# A nanobody against methylated-DNA-[protein]-cysteine S-methyltransferase

Target, the methyltransferase from Methanomicrobiaceae: MHEGSCPFGLWHVHVAWEGDLVSGVCFLRHPASGGVPEQFTRYLAGDVTGLDGLHSVAVEGESLFARIYRAVQEVPYGETTTYGEVARRVGTVPRVVGTAMRLNPTPLVVPCHRVVAKDGPGGFSPSPELKQALLSMEKGKRTY

Starting nanobody: EVQLVESGGGLVQAGGSLRLSCVASGIDVEISNLAWYRQPPGNERDWVATIFLEVTLYADSVKGRFTVSRDNAKNTLYLQMNSLEPEDTATYYCWDWNNRIWGQGTLVTVSS

Predicted complex (target, then binder):
């Protein structure tokens, strides 16, 4: 298992992985020693295909959460969907989708930031401002 | 408020076994992305094991000797450590990827 971080604005993206399998992603205010897969560096620089080829522990198996995460992975770069639309595709309710987004083990690889509320961006850990920065970057705006 | 509290560390002879516990509050261990790390004296923290839903992953150095598990009714994460070696001497921490918090750690000392 490898670990490291890379910067994104005032945040550092911490990644745990082995080969192409990503097991953890989080955003912290401090760096860790070690680099990350170059796919993360490319993605955070605005490359639409940057994360291609990485896999998440979140999408393995047949649990309801795994099905939700696979549905979210189908949302293309630069696009968004709603909690309700994901719920309809998977056969659940928006509250359960919201819980899955909050508990996503690998943000970015499973792009939960692309799931928004009907009337606004919705929540994102650690901050709504980071979600907005990611969405703006994906629309071609440099936010960091 | 999210808290992680490790226990079960102690002094054990090489070849022995210990089971560590990480009692969680404010999260549900059944659906959380949780990991065990260890920090040998004077060194950086090293990853040991990860559990998320039905997925478990282990560092090569502990495969076959350590088993991560959980008891959902007690909201507790476990690390069963068998065939302990002096190189396993460390403070063991649990980590919650979702909330980005550490427990306070429990010391394991393996003597020859």
């Amino acid at each position: 298992m490898h670990e490291g971080s890379c910067p994104f604005g005032l945040w550092h993206v911490h990644v745990a992985w082995e080969g192409d399998l990503v097991s953890g992603v989080c955003f912290l205010r401090h760096p860790a020693s070690g680099g990350v897969p170059e796919q993360f560096t490319r993605y955070l620089a605005g490359d639409v295909t940057g994360l291609d080829g990485l896999h998440s522990v979140a999408v393995e198996g047949e649990s309801l959460f795994a099905r939700i995460y696979r549905a979210v992975q189908e949302v293309p770069y630069g696009e968004t969907t709603t909690y309700g639309e994901v719920a309809r595709r998977v056969g659940t309710v928006p509250r359960v989708v919201g819980t899955a987004m909050r508990l996503n083990p690998t943000p970015l690889v499973v792009p939960c930031h692309r799931v928004v509320a009907k009337d606004g961006p919705g929540g994102f850990s650690p901050s709504p401002e980071l979600k907005q920065a990611l969405l703006s970057m994906e629309k071609g705006k440099r936010t960091y | 408020e999210v808290q992680l509290v490790e226990s079960g560390g102690g002094l054990v002879q090489a070849g022995g076994s210990l089971r560590l516990s990480c009692v969680a509050s404010g999260i549900d261990v059944e659906i959380s992305n949780l990991a065990w790390y260890r920090q040998p004296p004077g060194n950086e923290r090293d990853w040991v094991a990860t559990i998320f839903l039905e997925v478990t992953l282990y560092a090569d150095s502990v495969k076959g000797r350590f088993t991560v598990s959980r008891d959902n009714a007690k909201n507790t994460l476990y690390l069963q450590m068998n065939s302990l070696e002096p190189e396993d001497t460390a403070t063991y921490y649990c980590w919650d990827w979702n909330n980005r918090i550490w427990g306070q750690g429990t010391l394991v000392t393996v003597s020859s």

The site spans helices (the target's Val57, Ala58, Phe65, Tyr69 and Leu103), strands (Ala16, Leu21, Ser23 to Cys26, and Leu28) and nearby loops (Met1 and Pro105). Residues are numbered sequentially along each chain, not by an antibody scheme.

None of these nanobodies has been made or assayed, so every structure and binding effect is a prediction. Each candidate mutates the best design so far and is compared with it.

## CDR1 and CDR2

The binder's Leu57, in CDR2, rests on the target's Leu21. What does Leu57Phe do?

Prediction: Binding is greatly reduced, and the model cannot place the binder reliably. A rigid ring may be too bulky here.

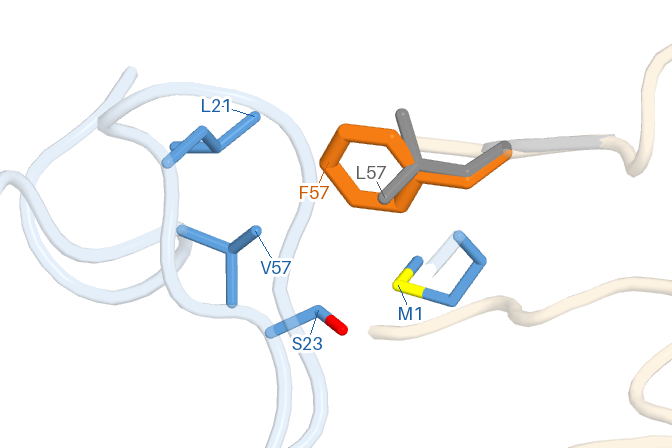
Leu57Phe overlaid on the earlier design's pose near Met1, Leu21, Ser23 and Val57, with the old side chain gray, the new one orange and target residues blue. Dashes in these pictures mark polar contacts in a single prediction; the discussion ignores those that don't recur across predictions.

In CDR1, Ile31 touches the target's Phe65 and Leu103. How does Ile31Phe fare?

Prediction: The modelled interaction gets stronger, and Phe31 is carried forward. It keeps both partners, while the binder's Val55 gains contact with the target's Glu60. The ring probably covers this hydrophobic patch more fully.

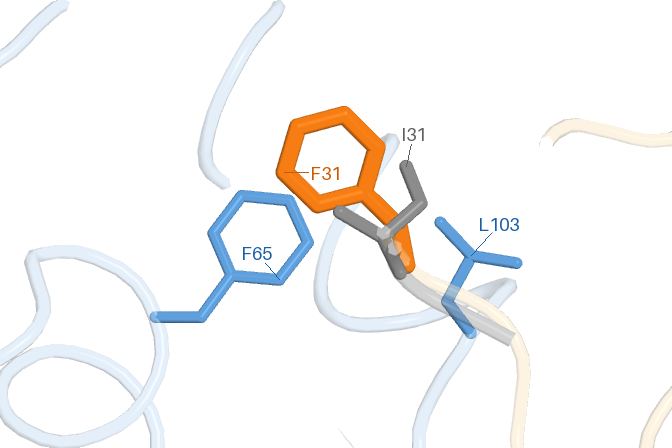
Ile31Phe with the target's Phe65 and Leu103.

Val55, in CDR2, sits against the target's Val57 and Glu60. What follows from Val55Leu?

Prediction: This candidate is expected to be a much weaker binder, with no dependable pose. Leucine reaches farther than valine and may overfill a snug space.

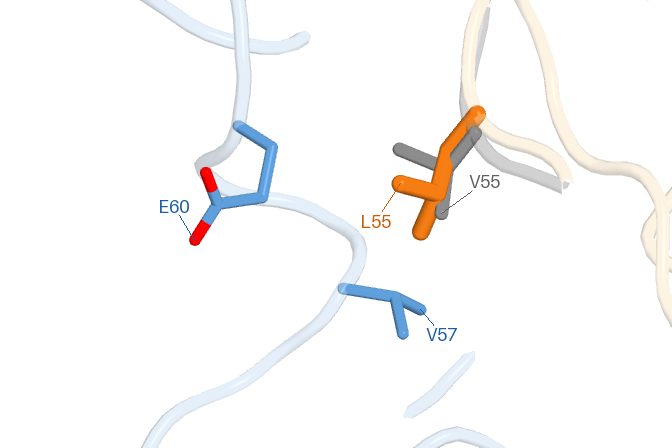
Val55Leu with the target's Val57 and Glu60.

CDR2's Leu53 only grazes the target's Ser63 and Phe65. What is the effect of Leu53Phe?

Prediction: Predicted affinity is lower. Phe53 settles against Phe65, and the binder's Glu44 gains a hydrogen bond to the target's Ser33. However, Phe31 loses the target's Phe65 and Phe52 loses its Tyr69, suggesting that the new ring displaces its neighbors.

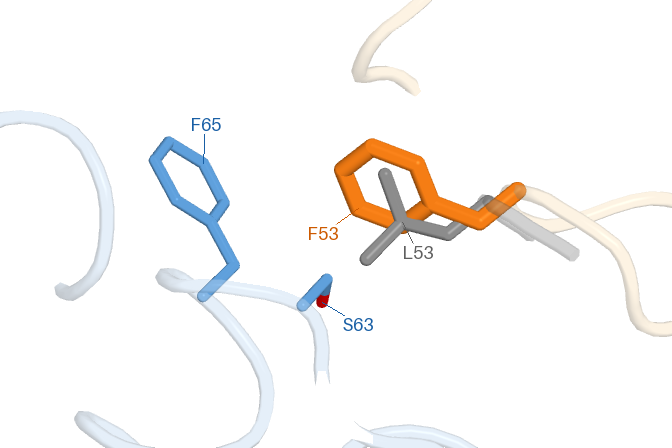
Leu53Phe with the target's Ser63 and Phe65.

What about Leu53Pro, at the same light contact?

Prediction: It is predicted to be strongly deleterious, leaving the binder's placement uncertain. Proline restricts the backbone and lacks an amide hydrogen, so it may distort CDR2.

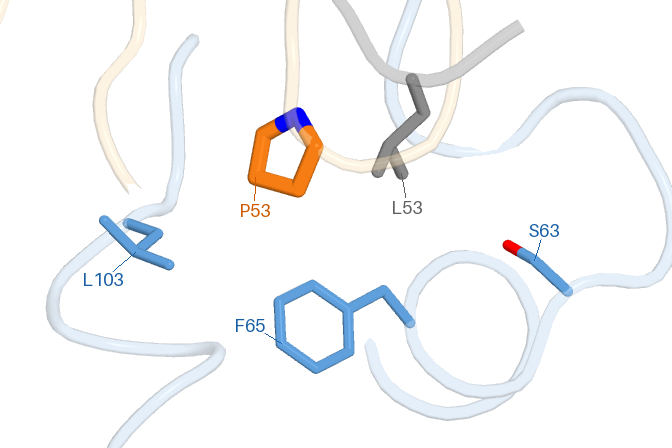
Leu53Pro with the target's Ser63, Phe65 and Leu103.

Phe31 touches the target's Phe65 and Leu103, while CDR2's Phe52 meets its Ala58, Tyr69 and Pro105. How does Phe31Tyr/Phe52Pro compare?

Prediction: The modelled interaction gets weaker. Tyr31 keeps both contacts, but Pro52 touches only the target's Val57. The binder's Leu53 takes over Tyr69 and Pro105, and its Glu54 hydrogen-bonds to the target's Ser63. Losing the ring at 52 is a plausible cause, though this pair cannot separate the mutations.

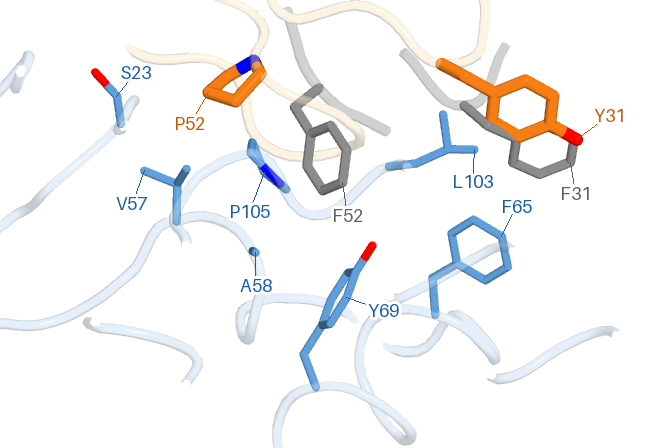
Phe31Tyr/Phe52Pro with target residues including Ala58, Phe65, Tyr69, Leu103 and Pro105.

## CDR3 and the flank of CDR2

Asn98, in CDR3, touches the target's Leu103 and hydrogen-bonds to its backbone. What happens with Asn98Arg?

Prediction: Predicted affinity is much higher, and Arg98 joins the best design so far. It still touches Leu103 but now hydrogen-bonds to the backbone of the target's Arg102, despite their like charges. The binder's Glu54 gains contact with the target's Gly61 and a hydrogen bond to the Glu62 backbone, while framework Tyr37 loses its packing against the target's Glu3. Arginine's reach probably lets it combine nonpolar contact with a well-placed hydrogen bond.

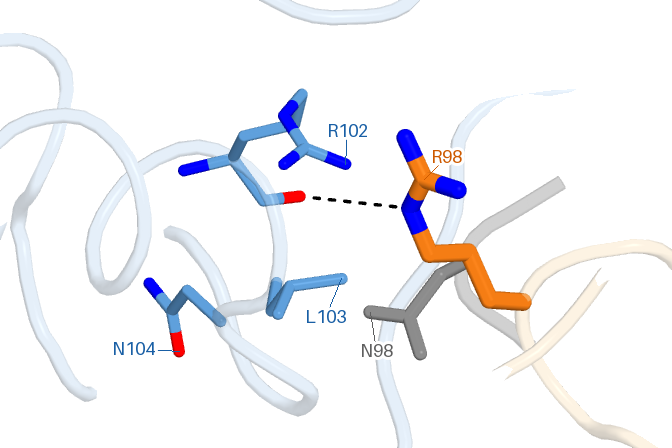
Asn98Arg with the target's Arg102, Leu103 and Asn104.

Phe31 now touches only the target's Phe65, and Val55 still meets its Val57 and Glu60. What does Phe31Tyr/Val55Leu do?

Prediction: Binding is greatly reduced, and no reliable pose emerges. Val55Leu behaved this way alone and could account for the result, so the effect of Tyr31 remains unknown.

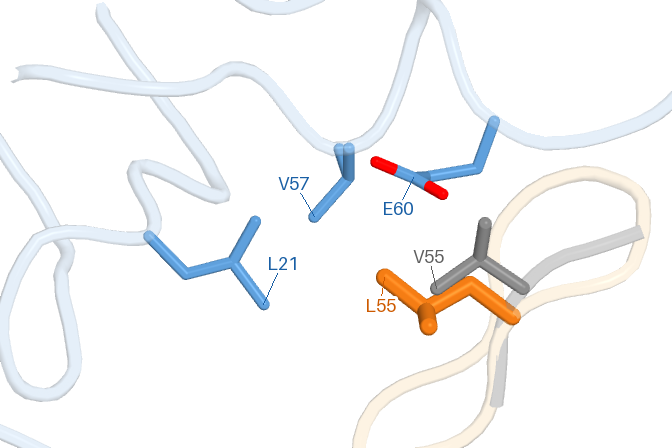
Val55Leu with the target's Leu21, Val57 and Glu60.

The binder's Leu57 still rests on the target's Leu21. How does Leu57Met fare?

Prediction: This candidate is expected to be a weaker binder. Met57 keeps Leu21 and adds the target's Met1, while CDR3's Arg100 loses the target's Leu28. A flexible, unbranched chain may fit less firmly, even with an extra partner.

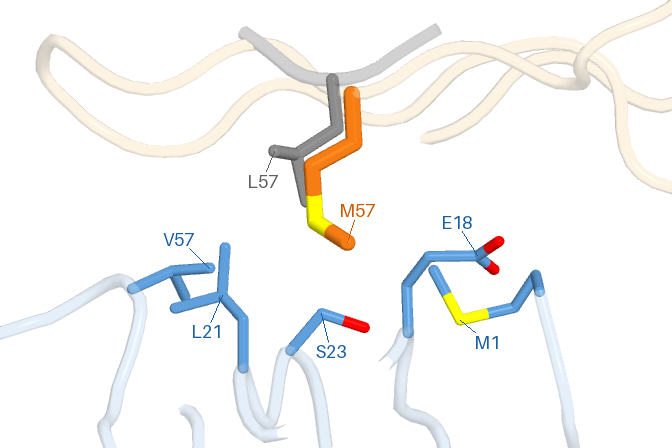
Leu57Met with the target's Met1, Glu18, Leu21, Ser23 and Val57.

Arg98 contacts the target's Leu103 and the backbone of its Arg102. What follows from Arg98Pro?

Prediction: The modelled interaction gets far weaker. Pro98 loses both partners and touches the target's Cys26 instead. Proline cannot donate the hydrogen bond and may also reshape CDR3.

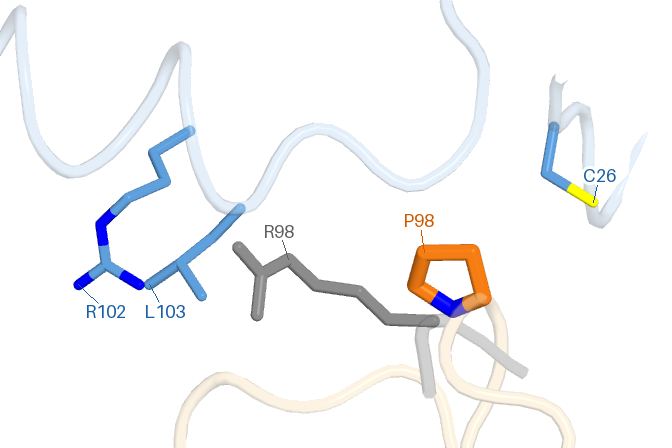
Arg98Pro with the target's Cys26, Arg102 and Leu103.

## Phe65 and the target's strands

In the best design so far, Leu53 lies against the target's Phe65. What is the effect of Leu53Ala?

Prediction: It is predicted to be strongly deleterious. Ala53 makes no lasting contact with the target. Alongside the phenylalanine and proline results, this suggests a need for a medium-sized hydrophobic side chain.

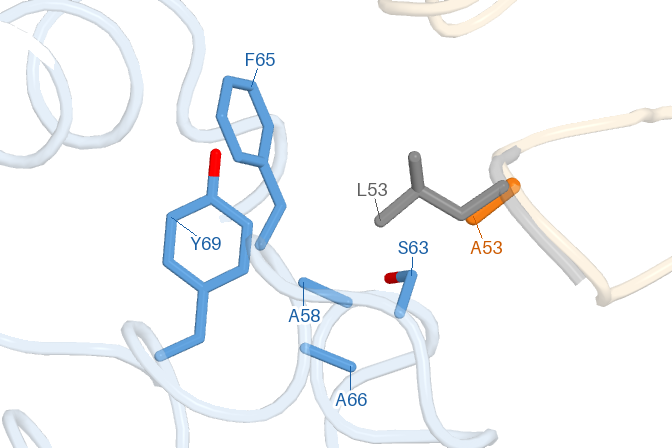
Leu53Ala with the target's Ala58, Ser63, Phe65, Ala66 and Tyr69.

Phe31 touches the target's Phe65, and Leu57 its Leu21. How does Phe31Ile/Leu57Met compare?

Prediction: Predicted affinity is lower. Ile31 touches Phe65 and Leu103, Met57 touches Met1 and Leu21, and the binder's Arg100 again loses Leu28. Each mutation restores or introduces a residue that fared worse in a single comparison, so both may contribute.

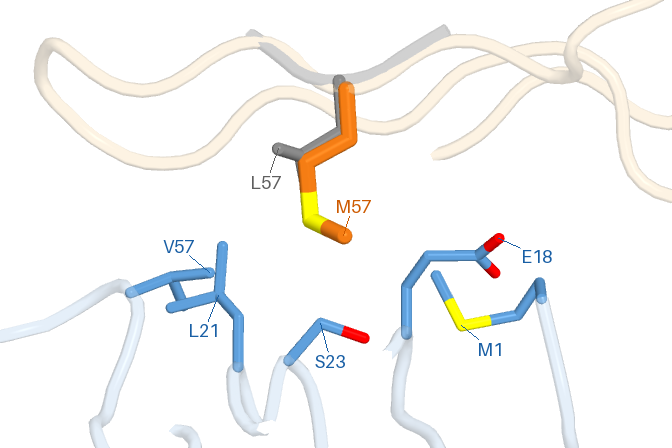
Leu57Met with the target's Met1, Glu18, Leu21, Ser23 and Val57.

CDR3's Arg100 lies across the target's Cys26 and Leu28. What happens with Arg100Phe?

Prediction: Binding is sharply reduced, and the model finds no convincing arrangement. Although both partners are hydrophobic, the position may need arginine's flexible stem or its charged tip.

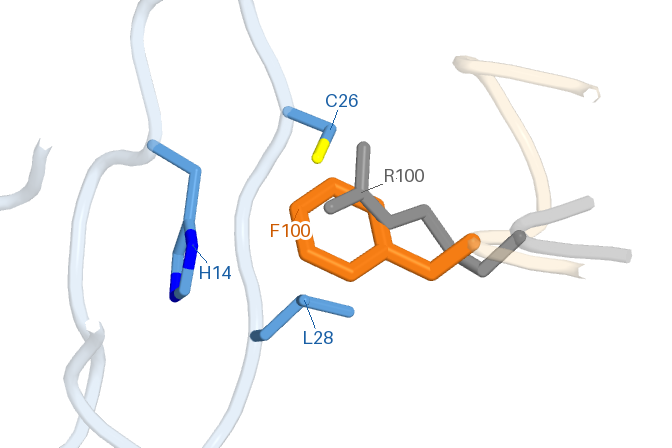
Arg100Phe with the target's His14, Cys26 and Leu28.

CDR1's Asn33 hydrogen-bonds to the backbone of the target's Ser23 and touches its Pro105. What does Asn33Ser do?

Prediction: Binding is essentially unchanged, and Asn33 stays. The shorter serine only brushes both partners, which suggests that the hydrogen bond contributes little overall.

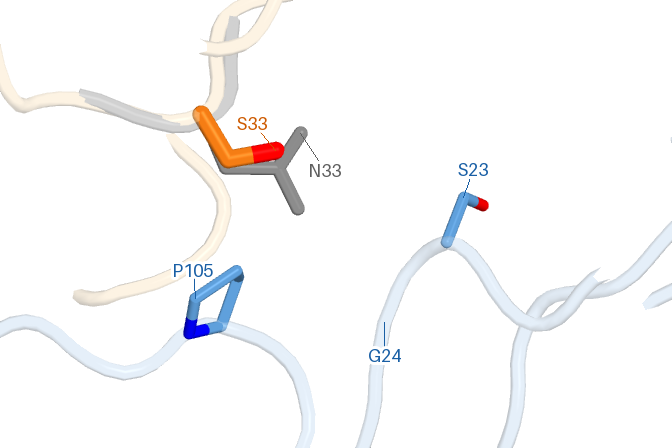
Asn33Ser with the target's Ser23, Gly24 and Pro105.

## Around Tyr69, Leu21 and Cys26

Phe52 now contacts the target's Val57, Ala58, Tyr69 and Pro105. How does Phe52Pro fare alone?

Prediction: This candidate is expected to be a much weaker binder. Pro52 touches only the target's Ser23 and Val57. The binder's Leu53, Glu54 and Leu57 find new partners, but Phe31 loses the target's Phe65, Asn33 its Pro105, and Glu54 its Gly61. The ring appears to seat both CDR1 and CDR2.

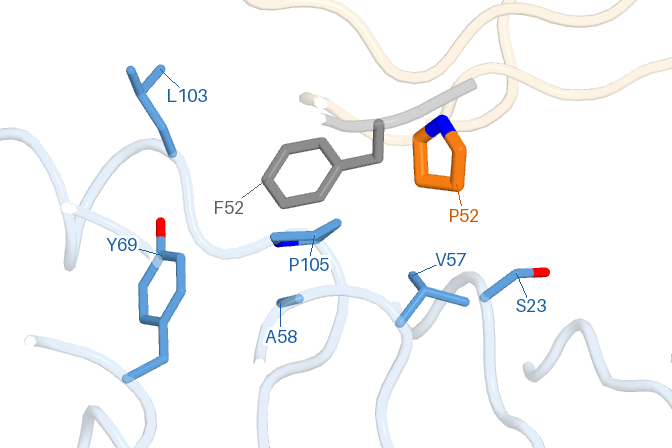
Phe52Pro with the target's Ser23, Val57, Ala58, Tyr69, Leu103 and Pro105.

What about Phe52Tyr, among those same target residues?

Prediction: The modelled interaction gets much weaker, with no trustworthy pose. The added hydroxyl may lack room or a hydrogen-bond partner in this largely nonpolar pocket.

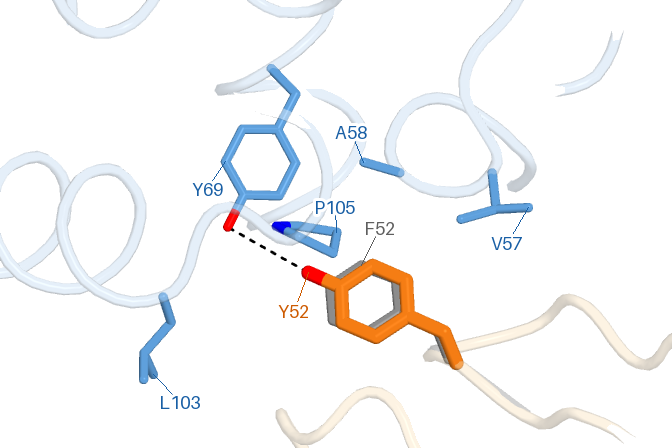
Phe52Tyr with the target's Val57, Ala58, Tyr69, Leu103 and Pro105.

CDR1's Ser32 has no persistent target contact, while Leu57 touches the target's Leu21. What follows from Ser32Ala/Leu57Ile?

Prediction: Binding is improved, and both mutations are carried forward. Ala32 also stays clear of the target, Ile57 touches Met1 and Leu21, and the binder's Arg100 loses Leu28. Leu57Met produced the same contact changes with the opposite outcome, so contacts do not explain the gain. Isoleucine's shape or an effect of alanine on CDR1 could contribute, but neither is isolated.

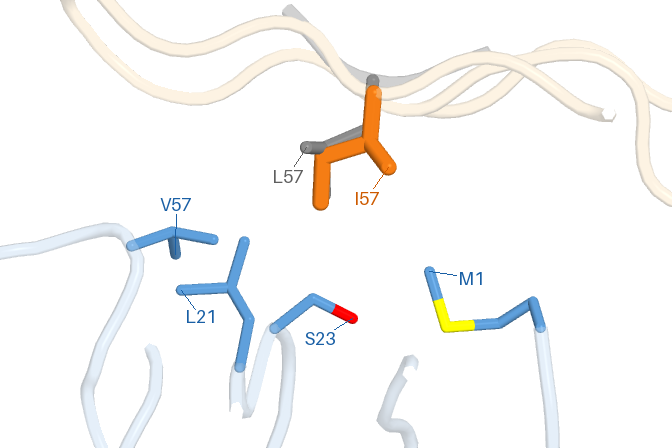
Leu57Ile with the target's Met1, Leu21, Ser23 and Val57.

Arg100 now touches only the target's Cys26. What is the effect of Arg100Ile?

Prediction: Predicted affinity is far lower. Ile100 touches Cys26 and Leu28, but the binder's Trp97 loses its packing against the target's Val25 and its hydrogen bond to that backbone. As with phenylalanine, a hydrophobic replacement may disturb how CDR3 sits.

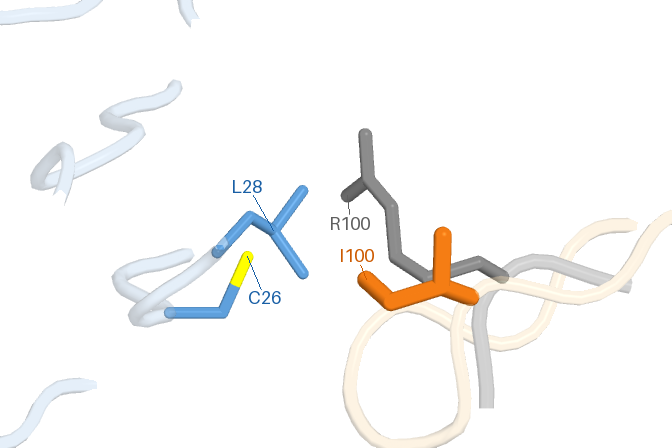
Arg100Ile with the target's Cys26 and Leu28.

## The interface as a whole

The best design overall carries Ile31Phe/Ser32Ala/Leu57Ile/Asn98Arg. Its modelled complex is confident, and its predicted binding is greatly improved over the start.

Final nanobody: EVQLVESGGGLVQAGGSLRLSCVASGIDVEFANLAWYRQPPGNERDWVATIFLEVTIYADSVKGRFTVSRDNAKNTLYLQMNSLEPEDTATYYCWDWRNRIWGQGTLVTVSS

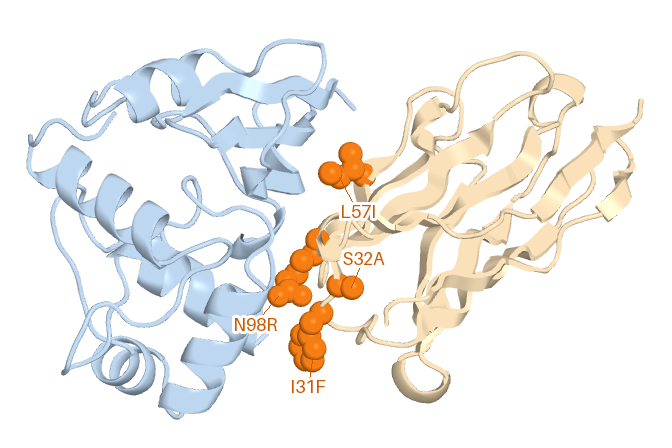
The final complex, with the target pale blue, the binder pale orange and side chains that differ from the start as orange spheres.

On the target's helices, the predictions favor closely fitted hydrophobic binder residues: Phe31 and Leu53 beside Phe65, Phe52 among Val57, Ala58, Tyr69 and Pro105, and a compact Val55 against Val57 and Glu60. Near the target's Leu21, they favor a branched aliphatic residue at binder position 57, with isoleucine supported only together with Ala32.

In CDR3, they favor Arg98 reaching the target's Arg102 backbone and Leu103, and Arg100 beside its Cys26. The binder's Trp97 covers the target's His14, Ala16 and Gly24 to Cys26, while framework Tyr37 and Trp47 meet its Glu3 and Met1, though none of the three was varied. Binder position 33 tolerates asparagine or serine.

The predictions disfavor proline at 52, 53 or 98, tyrosine at 52, alanine or phenylalanine at 53, leucine at 55, phenylalanine or methionine at 57, and phenylalanine or isoleucine at 100. They give little reward for a new contact that comes at the expense of its neighbors.